Researcher: The binder covers a patch of a two-component system response regulator where helices and loops place nonpolar side chains among acidic ones.

The target is: MFEKKPVVGCVKKTVLVVDDEPDILTTVSEILEMNDYIVFTARNGNECLEKLEDLTPDLILLDVMMPGITTKEILDEMDQDEKLEKTKVIFLTAVGLTEAEKEHLLARKHVVDFIQKPFDVDDLIKRIKSAVG

The starting design, an 80-residue minibinder, is: QSESEIIREILKALLRIRRMIRIIRRLLREIKRRRRRRSEEDEEERERLKEEYKEYVNLFFKLQALRRELRRRLRRLRRQ

Predicted starting complex, target first:
Amino acid sequence: MFEKKPVVGCVKKTVLVVDDEPDILTTVSEILEMNDYIVFTARNGNECLEKLEDLTPDLILLDVMMPGITTKEILDEMDQDEKLEKTKVIFLTAVGLTEAEKEHLLARKHVVDFIQKPFDVDDLIKRIKSAVG
Amino acid sequence: QSESEIIREILKALLRIRRMIRIIRRLLREIKRRRRRRSEEDEEERERLKEEYKEYVNLFFKLQALRRELRRRLRRLRRQ
């Protein structure tokens, strides 16, 4: 059995968007695709983990206030999966986080940023580029 | 102001926001369609349409945030 070689230099970055609001998933997907990202979506934490069984995204945009399993549980599962070693996480939050909360989240292996809603499209895209290119 | 009046004002605002979101979503689909019809040779127009699209997406994000906030306030008022 021969291992397939990866395609280098032509691969678009892959983003998994996790949010419980369908209109947000649709709209964010459209603007990211317009900016040359490949986009997958999940409507809750359980669906996020299910997708991560088969998908190795470059970035997860993760809504903090979803029902279901916690962001901590998602990060813990990711920490245990070597396949996801290079996957990065940006949290999306509706409320301001304290400096202690920000420091705690940024100490996690995968977490690189947090963005407070409402988003600005140019700022969102800029931060995604900073995280994954 | 009574809680009943506050609840009625929130419900009216939520209905207005829903209508605005539907209108914006329709405009976004139309702008995307117009952009697809332009060739790569018409880069100036494709870029102008992309900027128009982003403006409406930013408005959509603001309206979604306001809707979520009003829904949260409504839930708190109705729990009493």

Modeller: Its second helix lies across that patch, with the first helix along one edge. Every structure here, and every gain, loss or tie, is computed rather than measured.

Researcher: Does F60H, in the binder's second helix, compromise binding relative to the starting design?

Modeller: Yes, it is predicted to. F60 rests against the target's D23, I24 and T27, whereas histidine reaches only D23 and T27. Its more polar ring may suit this spot less well, so the start remains the incumbent, our best design so far.

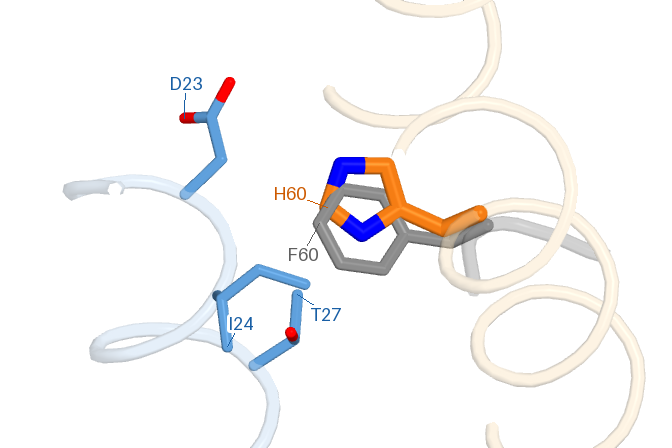
F60H beside the target's D23, I24 and T27, with the old side chain gray, the new one orange and target residues blue. In every panel, a dashed line is a polar contact in that particular model; the text goes by what most predictions agree on, which may be fewer bonds.

Researcher: Would Y53N with F61N, both in that helix, be a step backward?

Modeller: Yes, predicted binding worsens sharply. Y53 hydrogen-bonds to the target's E30 and lies against I31 and M34, while F61 nestles among I24, V28, F119 and V121. With small, polar asparagines there, the binder finds no reliable placement. Lost nonpolar packing is a likely cause, though neither replacement can be blamed individually.

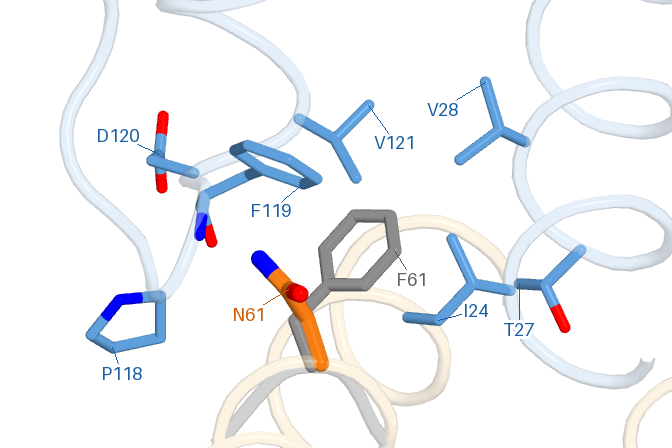
F61N, with the variant laid onto the earlier design's pose, near the target's I24, V28, F119 and V121.

Researcher: Does the R76Q variant hold on to the target more tightly?

Modeller: Seemingly not; its modelled grip stays similar. Near the end of the second helix, neither arginine nor glutamine makes lasting contact with the target, so the incumbent stays.

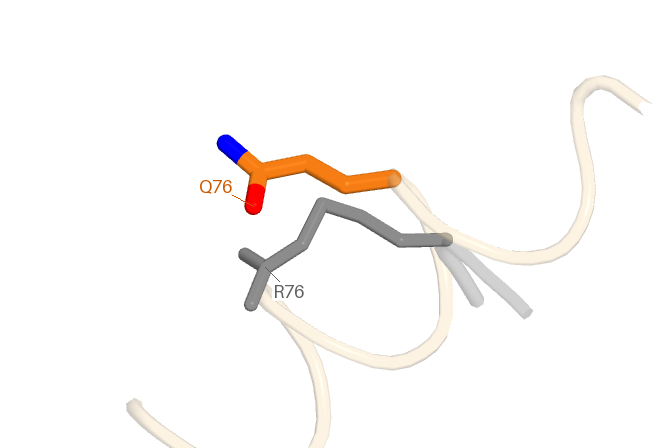
R76Q, with no target residue close enough to be drawn.

Researcher: Is the variant with F61L and R68D a stronger or weaker binder than the incumbent?

Modeller: Neither; it is predicted to be about on par. Leucine keeps only F119 of the phenylalanine's target partners. Farther along the helix, aspartate gives up R68's salt bridges to the target's D19 and D20, but also removes a positive charge near its K117. The effects might offset each other, and neither replacement is kept here.

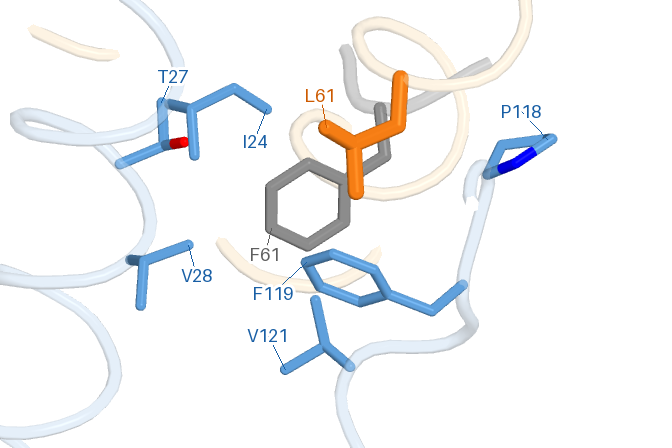
F61L near the target's I24, V28, F119 and V121.

Researcher: Does K32L, in the first helix, make this a weaker binder?

Modeller: No, computed binding is essentially unchanged. Lysine forms a salt bridge with the target's E30, and leucine simply leans on that residue. The charge pair appears dispensable, but the incumbent keeps K32.

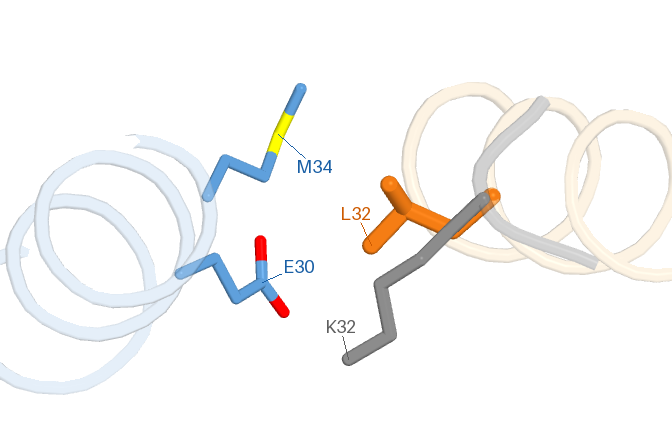
K32L beside the target's E30 and M34.

Researcher: Do R25K and N58Q, one in each helix, compromise binding?

Modeller: Yes, severely, according to the prediction. R25 touches the target's T26, hydrogen-bonds to T27 and pairs with E30; lysine turns to D23 instead. N58 hydrogen-bonds to the target's D120 and the backbone of V121. The longer glutamine bonds to the F119 and V121 backbone but loses the D120 bond and the packing against V121. Either shift could be responsible.

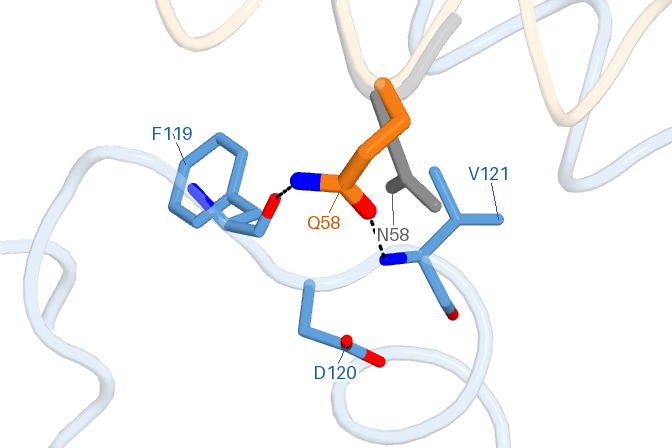
N58Q beside the target's F119, D120 and V121.

Researcher: Would I21T together with K54A be a step backward?

Modeller: Yes, modelled binding worsens. Position 21, in the first helix, only grazes the target's D23 with either side chain. In the second helix, alanine retains K54's contact with the target's V121 but cannot form its salt bridge to D122. That is the more visible loss, although the threonine could contribute too.

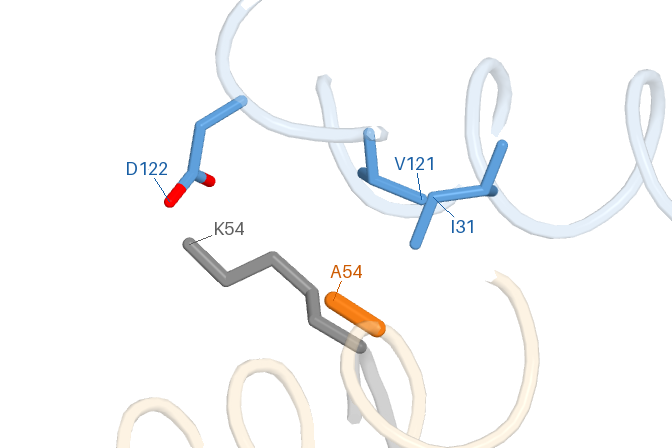
K54A near the target's I31, V121 and D122.

Researcher: Does the F60S variant hold on more tightly?

Modeller: Seemingly not; its predicted grip stays similar, and F60 is retained. Serine lets go of the target's D23, I24 and T27, while the binder's R68 picks up contact with A94. The phenyl ring thus seems optional, and lost packing alone is unlikely to explain the histidine result.

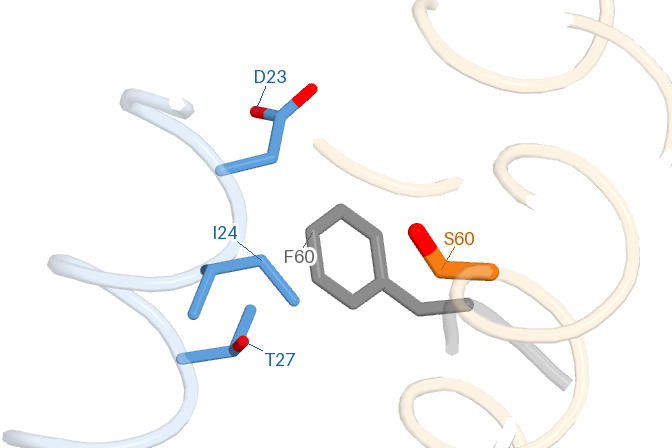
F60S near the target's D23, I24 and T27.

Researcher: Is the F60Y variant stronger or weaker than the incumbent?

Modeller: Weaker, by prediction. Tyrosine stays against the target's D23 and T27 and adds a hydrogen bond to the D23 backbone, but leaves I24. Since serine is tolerated and histidine is not, one reading is that a ring bearing polar atoms fits worse here than either a plain ring or a small side chain.

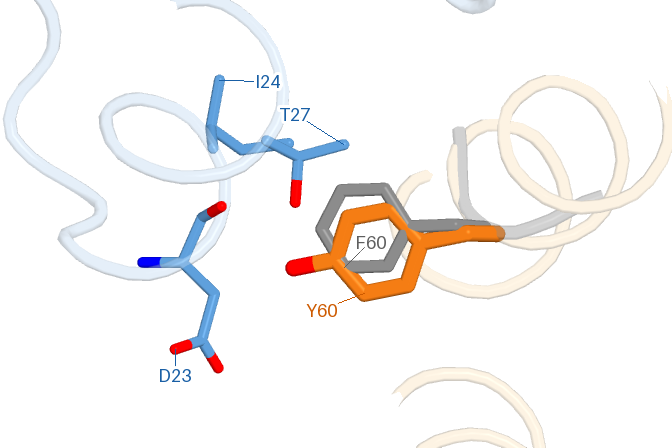
F60Y beside the target's D23, I24 and T27.

Researcher: Does K54Q make this a weaker binder?

Modeller: No, predicted binding is about unchanged, so the incumbent stands. Glutamine gives up the salt bridge to the target's D122, but hydrogen-bonds to the backbone of F119 and V121 and touches D120. Meanwhile the binder's K50 takes over the pairing with D122. These substitute contacts, absent from the alanine variant, may make up the loss.

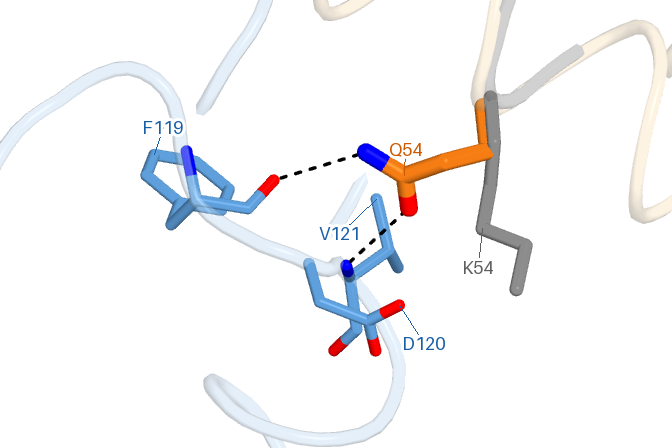
K54Q, with the old binder laid onto the new pose, beside the target's F119, D120 and V121.

Researcher: Does F61W compromise binding relative to the incumbent?

Modeller: No, it is a predicted improvement and becomes the incumbent. Tryptophan keeps the target's V28, F119 and V121, leaves I24, and reaches T27 and L124. It also hydrogen-bonds to T27, and the binder's V57 now meets the target's I31. The larger ring plausibly fills this nonpolar hollow better, while its NH finds a polar partner at the rim.

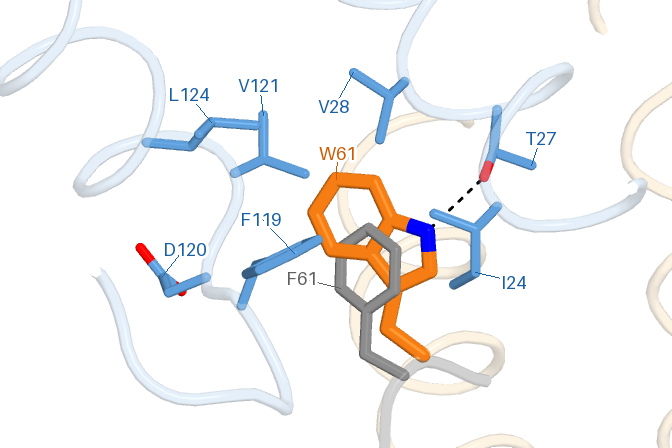
F61W among the target's T27, V28, F119, V121 and L124.

Researcher: Would R68D by itself, on this tryptophan design, be a step backward?

Modeller: No, it is a step forward in the prediction, and it joins F61W in the incumbent. In this background R68 has no persistent target contact, and neither does aspartate, so the contacts don't explain the gain.

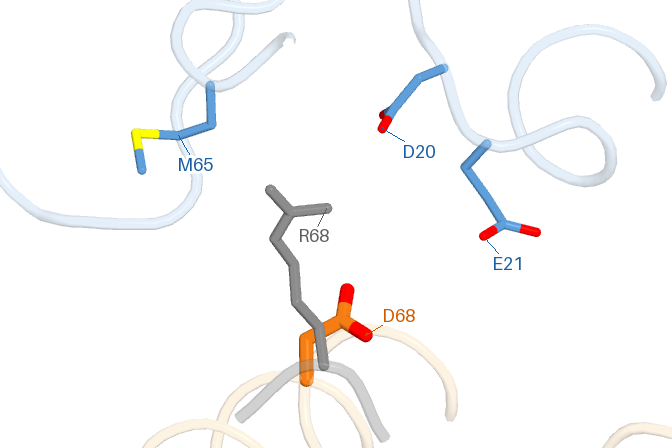
R68D near the target's D20, E21 and M65.

Researcher: Does the variant with R22P and K50Y hold on more tightly?

Modeller: Seemingly yes; its modelled grip tightens, and both replacements carry forward. In the second helix, K50 lies against the target's M34 and hydrogen-bonds to its backbone. Tyrosine also covers M34, but bonds to N35 instead, and an aromatic ring is a natural partner for methionine. Position 22 makes no lasting target contact before or after, yet proline can reshape the first helix, so the credit cannot be assigned.

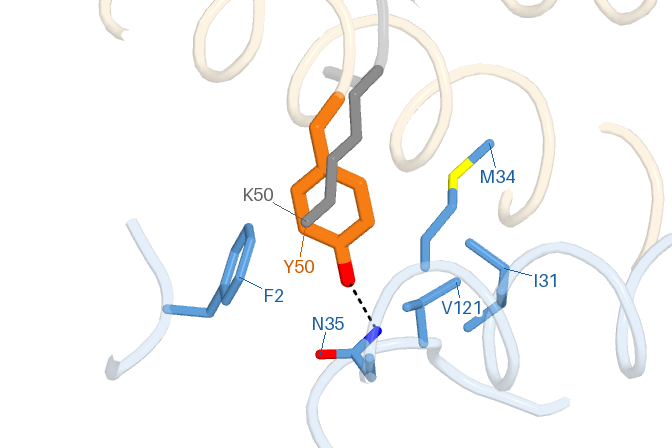
K50Y near the target's I31, M34 and N35.

Researcher: Is the Y53F variant stronger or weaker than the incumbent?

Modeller: Much weaker, in the prediction. Phenylalanine still lies against the target's I31 and M34, but without the hydroxyl it loses both the hydrogen bond and the packing with E30. The binder's R25 also loses a salt bridge to the target's D23, and V57 leaves I31. The hydroxyl may help seat the whole interface, although earlier variants that kept tyrosine lost its E30 bond without penalty, so that bond alone may not explain the drop.

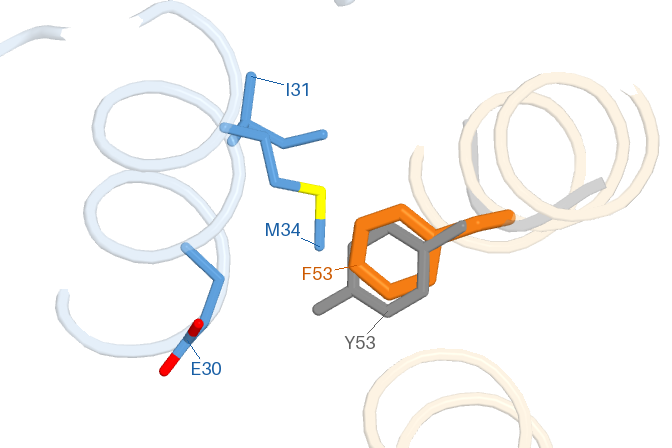
Y53F beside the target's E30, I31 and M34.

Researcher: Does N58R make this a weaker binder?

Modeller: Yes, it is expected to be weaker. Arginine forms salt bridges with the target's D120 and D122, but sacrifices asparagine's packing on D120 and V121 and its bond to the V121 backbone. A short, close-fitting amide seems to matter more than matching charges, which also fits the variant containing glutamine here.

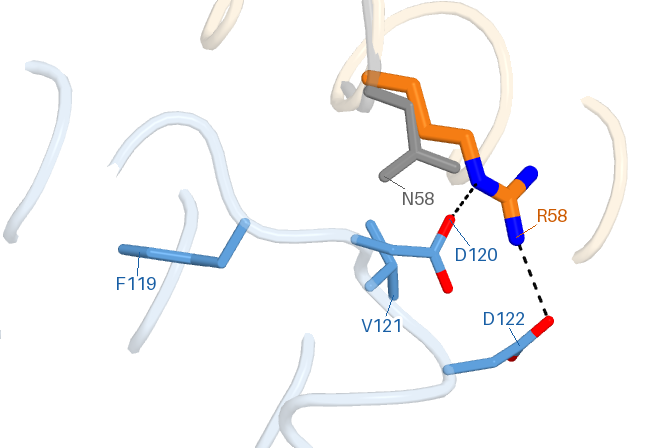
N58R beside the target's F119, D120, V121 and D122.

Researcher: Does E51K, also in the second helix, compromise binding?

Modeller: No, it roughly matches the incumbent's predicted binding and is not kept. Neither side chain engages the target consistently, which probably explains why reversing the charge matters so little.

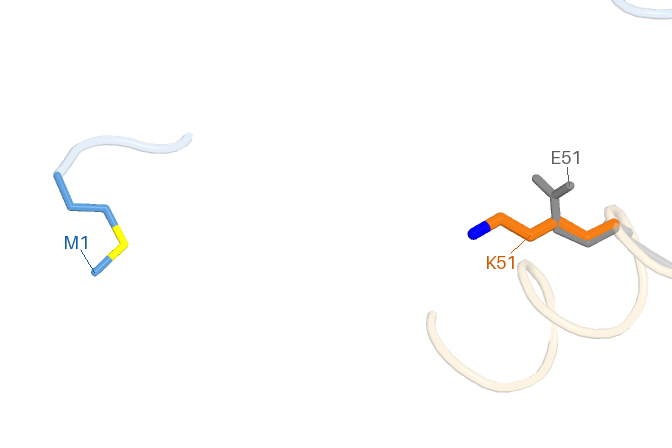
E51K with the target's M1.

Researcher: Which design comes out best overall?

Modeller: The one carrying R22P, K50Y, F61W and R68D, which is predicted to bind far better than the start, with a confidently modelled interface.

Its sequence is: QSESEIIREILKALLRIRRMIPIIRRLLREIKRRRRRRSEEDEEERERLYEEYKEYVNLFWKLQALRDELRRRLRRLRRQ

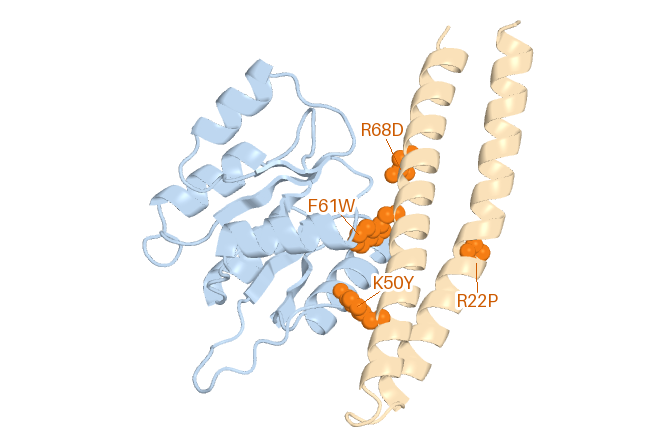
The whole final complex, with the target pale blue, the binder pale orange and side chains that differ from the start as orange spheres.

Researcher: What does this target want from a binder?

Modeller: The predictions favor a helix that covers its nonpolar patch and offers well-placed hydrogen bonds around the rim. Binder position 61 does best with tryptophan, against the target's V28, F119, V121 and L124 and bonded to T27. Position 53 calls for tyrosine, hydroxyl included, across E30, I31 and M34, and position 58 for a short asparagine at D120 and V121. V57 adds nonpolar packing between them, while position 54 accepts lysine or glutamine. Aspartate is favored at 68 alongside W61, and tyrosine at 50 is supported only together with proline at 22.

The predictions argue against histidine or tyrosine at 60, phenylalanine at 53, longer side chains at 58, and shrinking both 53 and 61 to asparagine. Charge at 32, 51 and 76 matters little, and even on this acidic surface, extra salt bridges are not predicted to make up for losing a close fit.